Side-chain preferences of a nanobody designed against an Hflx-type G domain-containing protein

The target is an Hflx-type G domain-containing protein from a Candidatus Bathyarchaeota archaeon. Its site comprises a helix bearing serines, lysines and hydrophobic residues, a neighbouring strand and the adjoining loops.

Target sequence: MKLSSTLEETIYSDLILLVVDVSEPLNVIQRKLSVCLQTIERIGAAGIPIITALNKIDLLTEKEAYQKLESLKDATPKPVPISALYKTNFDALKNEILKILNNYVRAAITLPLNSETMSFISSLFKKTYIQTIKYANNEAHIILEAIPWFAEKVKNHVEKLDGEFEKL

Starting nanobody: QVQLVETGGGLVQAGGSLRLSCAASGNTFSIEMMGWFRQAPGKQRELVAAIFDNGVILYADSVKGRFTISRDNTKGSVYLQMNSLKPEDTAVYYCAAVAEDEFGDLTMYWGRGTQVTVSS

Numbering is sequential along each chain and follows no antibody scheme. All structures and binding effects are computed, not measured, and may be mistaken. Each round modifies the parent sequence, the best design so far.

Round 1 introduces p.Glu32Arg/p.Asp105Asn. Binder Glu32, in CDR1, forms a salt bridge with target Lys126, while Asp105, in CDR3, has no stable contact. Set against the parent sequence, the variant is predicted to show inferior binding. It cannot be placed reliably on the target, perhaps because arginine turns an attraction to the lysine into repulsion.

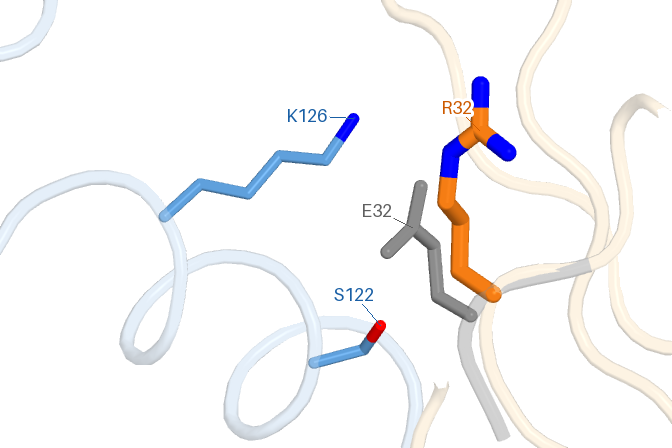
The p.Glu32Arg substitution beside target Ser122 and Lys126, with the old side chain gray, the new one orange and target residues blue. Throughout, dashed lines are the polar contacts of just the one model drawn; the text follows the consensus of the predictions, so the two can differ.

Round 2 tests p.Tyr59Phe/p.Asp105Asn/p.Leu106Phe. Tyr59, in CDR2, grazes target Tyr135, and Leu106, in CDR3, lies against target Ser122 and Ser123. The modelled interface binds about as well as before. Binder Phe106 additionally reaches target Ser119 and Lys126, and binder Glu100 pairs with that lysine, but these contacts bring no net gain, so the parent stays.

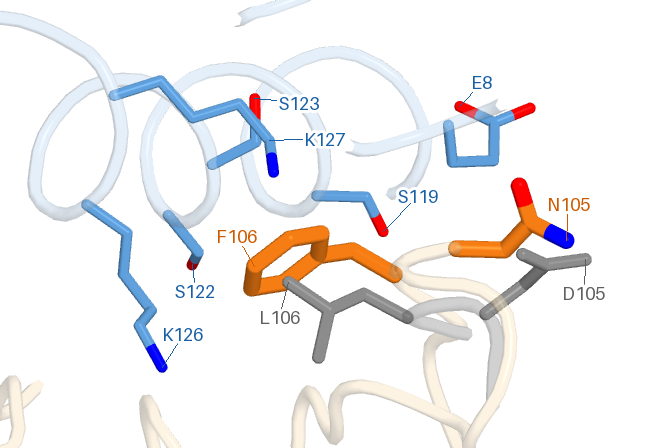
The p.Leu106Phe/p.Asp105Asn substitutions with target Ser119, Ser122, Ser123 and Lys126, the old binder overlaid on the new pose.

Round 3 alters CDR3 with p.Ala99Leu/p.Leu106Phe/p.Met108Lys. Binder Ala99 has no steady partner, Leu106 meets the same target serines, and Met108 touches target Ser115 and Met118. Put simply, this binder is expected to stick less tightly. No dependable pose emerges to show which substitution is responsible.

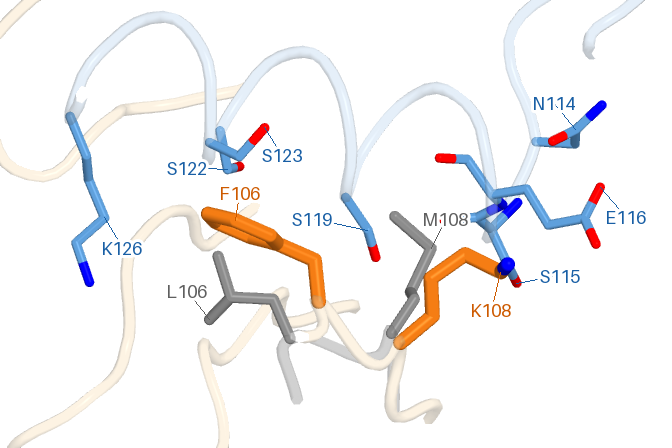
The p.Leu106Phe/p.Met108Lys substitutions overlaid on the earlier pose, with target Ser115, Ser119, Ser122 and Ser123.

Round 4 combines p.Glu32Arg/p.Asn54Pro, replacing the partner of target Lys126 and a CDR2 residue resting on target Phe125. Afterwards the binder is predicted to bind more loosely. Its placement is uncertain, and loss of the salt bridge is again a plausible cause.

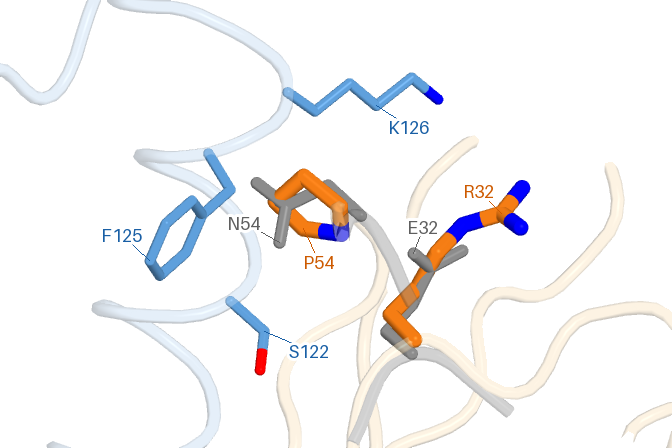
The p.Glu32Arg/p.Asn54Pro substitutions with target Ser122, Phe125 and Lys126.

Round 5 applies p.Met33Phe/p.Phe52Ile/p.Tyr59Ser. Met33, in CDR1, touches target Met118; Phe52, in CDR2, covers target Ile121, Ser122 and Phe125; binder Tyr59 skims target Tyr135. Engineered into the parent sequence, the substitutions loosen predicted binding. The new contacts are unresolved, though isoleucine may cover the helix less fully than an aromatic ring.

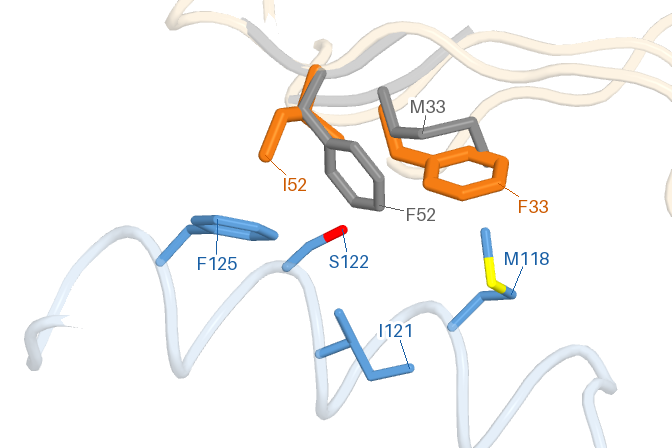
The p.Phe52Ile/p.Met33Phe substitutions overlaid on the earlier pose, with target Met118, Ile121, Ser122 and Phe125.

Round 6 makes p.Tyr59Phe/p.Leu106Phe/p.Thr107Pro. Binder Leu106 rests on the target serines, while Tyr59 and Thr107 only brush target Tyr135 and Ser119, respectively. The variant is expected to bind more avidly and becomes the parent sequence. Binder Phe106 contacts target Ser122, Ser123 and Lys126, and its backbone hydrogen-bonds to target Ser119, while binder Phe59 and Pro107 remain peripheral. Framework Phe37 gains target Asn114 and Ser115, framework Leu47 moves from target Tyr135 to Met118, and binder Met108 loses that methionine. Proline, absent in round 2, may stiffen CDR3 in a shape suited to the hydrogen bond, but it is not tested alone.

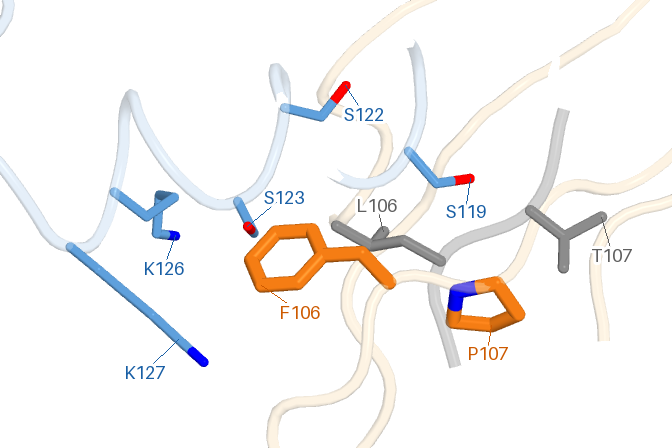
The p.Leu106Phe/p.Thr107Pro substitutions with target Ser119, Ser122, Ser123 and Lys126.

Round 7 introduces p.Glu32Arg/p.Met33Asp/p.Met108Pro. The outgoing residues respectively pair with target Lys126, graze target Met118 and Ser122, and touch target Ser115. Against the parent sequence, computed binding is far inferior. No pose is trustworthy, but a reversed charge, a carboxylate near a hydrophobic residue and a further backbone constraint could each contribute.

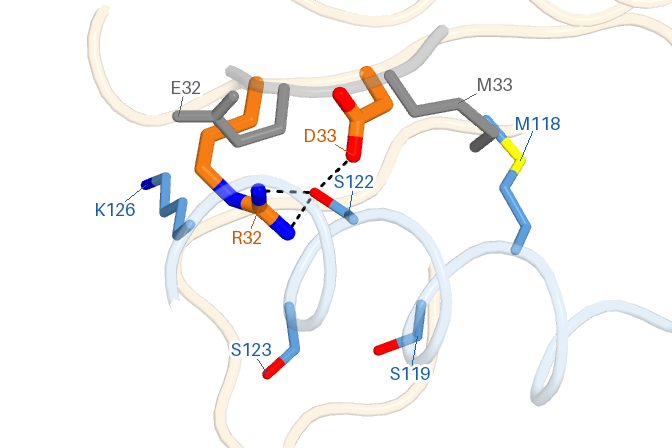
The p.Glu32Arg/p.Met33Asp substitutions with target Met118, Ser122 and Lys126.

Round 8 isolates p.Asp105Asn, at a position without a lasting target contact. The modelled interface binds better, and the substitution is kept. Binder Asn105 has no steady partner either, so the contacts do not explain the benefit of removing this charge.

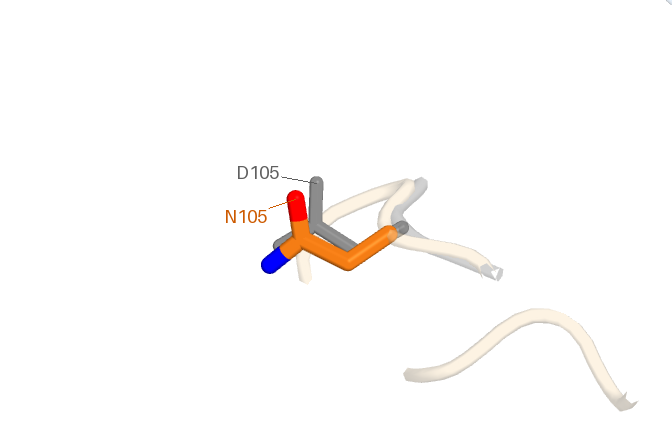
The p.Asp105Asn substitution, with no target residue near enough to draw.

Round 9 tests p.Asn54His, where the asparagine lies against target Phe125. In short, the binder is predicted to stick much as before, and the parent stays. Histidine meets the same ring, which suggests some tolerance here.

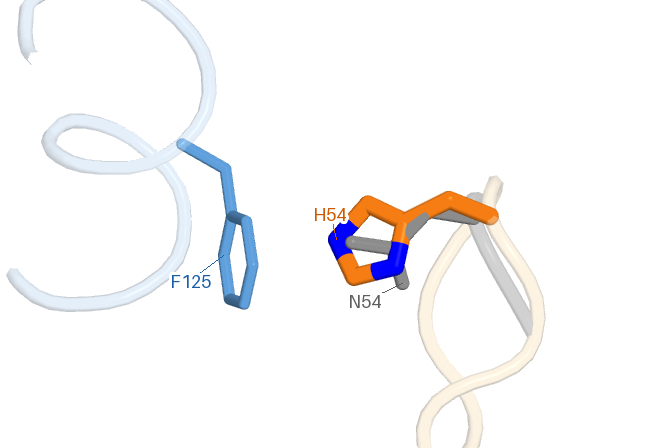
The p.Asn54His substitution with target Phe125, the old binder overlaid on the new pose.

Round 10 applies p.Phe52Leu/p.Phe59Tyr/p.Phe106Leu. Binder Phe52 now spans target Met118, Ile121, Ser122 and Phe125, binder Phe59 skims target Tyr135, and binder Phe106 covers the helix serines and target Lys126. After these changes, the binder is expected to bind far more loosely. It has no reliable placement, possibly because leucines cannot replace two broad rings along the helix.

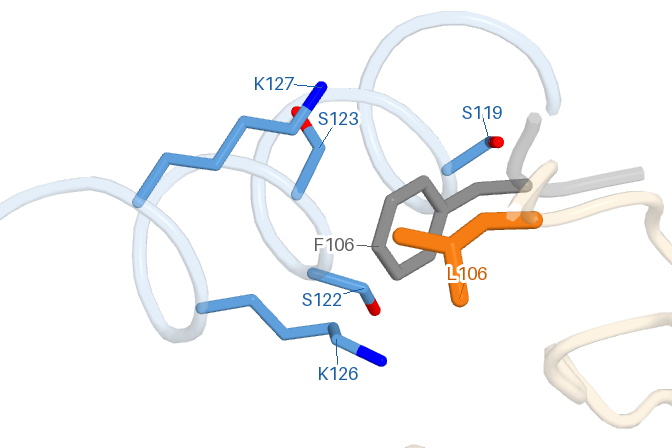
The p.Phe106Leu substitution with target Ser119, Ser122, Ser123 and Lys126.

Round 11, p.Phe52Tyr/p.Leu58Glu/p.Phe106Asp, changes the same two helix-facing rings and CDR2 Leu58, which touches target Met118 and Tyr135. Built into the parent sequence, these substitutions greatly loosen predicted binding. The pose is undetermined, but burying two carboxylates and a hydroxyl where nonpolar groups sat is probably costly.

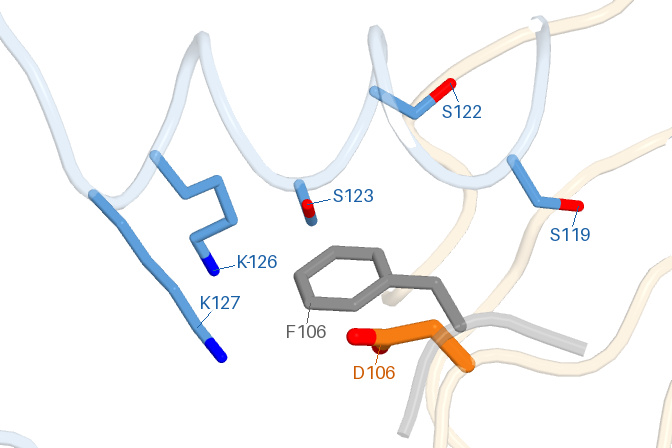
The p.Phe106Asp substitution overlaid on the earlier pose, with target Ser119, Ser122, Ser123 and Lys126.

Round 12 combines p.Asn54Phe/p.Phe59Tyr, whose outgoing residues meet target Phe125 and, faintly, Tyr135. By prediction, this variant should bind less avidly than the parent sequence. Both new rings only graze those partners. Binder Leu58 loses target Met118, and framework Asp61 loses its contact with target Asn137 and its hydrogen bond to the backbone of target Asn138. The bulkier residue 54 may shift the binder, although the restored tyrosine could also matter.

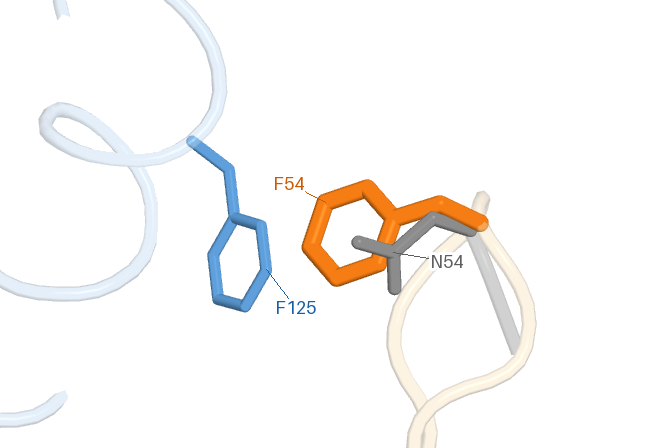
The p.Asn54Phe substitution with target Phe125.

Round 13 makes p.Asn54Pro/p.Met108Lys, replacing residues that touch target Phe125 and Ser115, respectively. Compared with the parent sequence, the variant has superior computed binding, and both substitutions are carried forward. Binder Pro54 stays against target Phe125, while binder Lys108 hydrogen-bonds to the backbone of target Ser115 and lies along target Met118. Around that methionine, binder Phe37 replaces Met33 and Leu47, and binder Phe52 gains target Leu113. Lysine may suit this spot by offering both a nonpolar stem and a hydrogen-bonding tip. Each substitution appeared in a poorer variant earlier, so its effect may depend on context or have been masked.

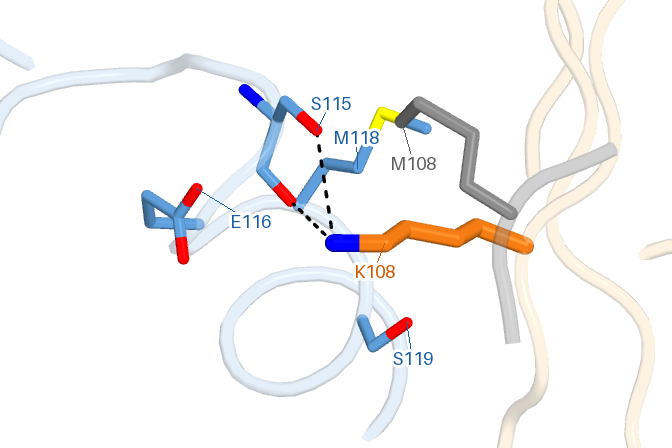
The p.Met108Lys substitution with target Ser115, Glu116, Met118 and Ser119.

Round 14 tests p.Leu58Phe/p.Gly104Leu. Binder Leu58 now sits against target Ile133 and Tyr135, and Gly104, in CDR3, brushes target Lys127. Simply put, the binder is predicted to stick far less tightly. No credible pose results; the ring may crowd the strand, or the loop may need the flexibility of glycine.

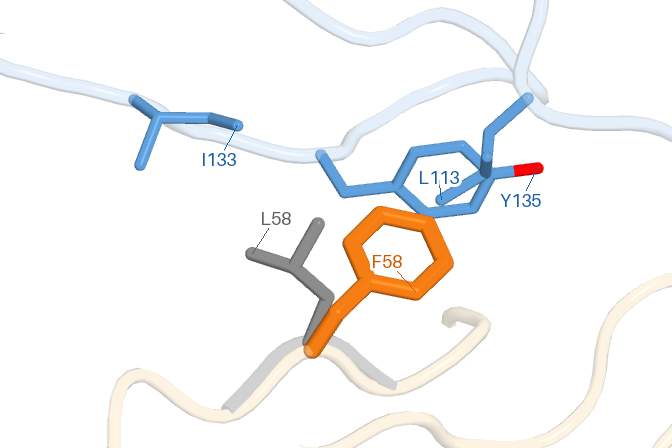
The p.Leu58Phe substitution overlaid on the earlier pose, with target Leu113, Ile133 and Tyr135.

Round 15 introduces p.Glu32Arg/p.Phe103His. Binder Glu32 still pairs with target Lys126, and Phe103, in CDR3, has no stable contact. Afterwards the binder is expected to bind more tightly, and both substitutions are kept. Neither new residue touches the target steadily, so their contacts leave the gain unexplained. Binder Glu100 forms a salt bridge with target Lys126 here, which may make binder Glu32 more dispensable than in earlier rounds.

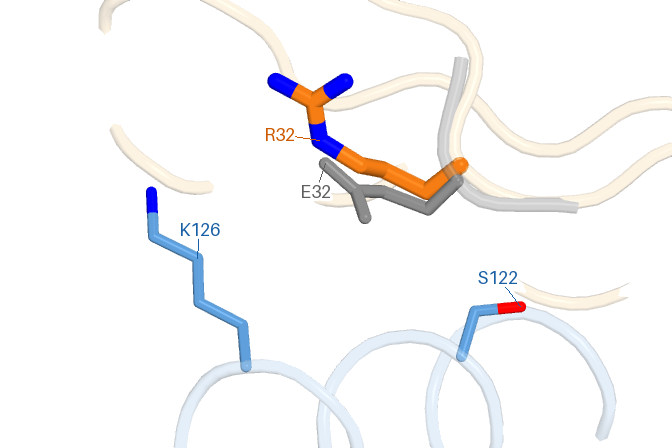
The p.Glu32Arg substitution with target Ser122 and Lys126.

The best design overall carries p.Glu32Arg/p.Asn54Pro/p.Tyr59Phe/p.Phe103His/p.Asp105Asn/p.Leu106Phe/p.Thr107Pro/p.Met108Lys. It is predicted to bind far better than the starting nanobody, with moderate confidence in the modelled interface.

Final sequence: QVQLVETGGGLVQAGGSLRLSCAASGNTFSIRMMGWFRQAPGKQRELVAAIFDPGVILFADSVKGRFTISRDNTKGSVYLQMNSLKPEDTAVYYCAAVAEDEHGNFPKYWGRGTQVTVSS

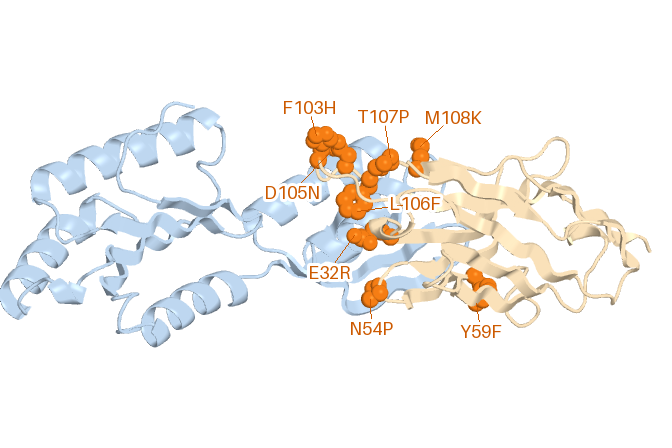
The final complex, with the target pale blue, the binder pale orange and side chains that differ from the start as orange spheres.

The predictions favor a binder that lays two phenylalanines along the target helix: Phe52 over target Ile121 and Phe125, and Phe106, followed by proline, over the serines, with a backbone hydrogen bond to target Ser119. They favor compact Pro54 and Val56 beside target Phe125, and Leu47 and Leu58 against target Tyr135. Binder Phe37, Ala96, Val98 and Trp110 surround target Met118, joined by binder Lys108, which also hydrogen-bonds to target Ser115. Target Lys126 appears to want an acidic partner, at binder position 32 or 100. Neutral Asn105 in the binder is the only gain traced to a single substitution.

The predictions disfavor variants that shrink the two helix-facing rings, place acids at binder positions 33, 58 or 106, or add bulky hydrophobic groups at 54, 58 or 104, although each of these cautions rests on combined substitutions.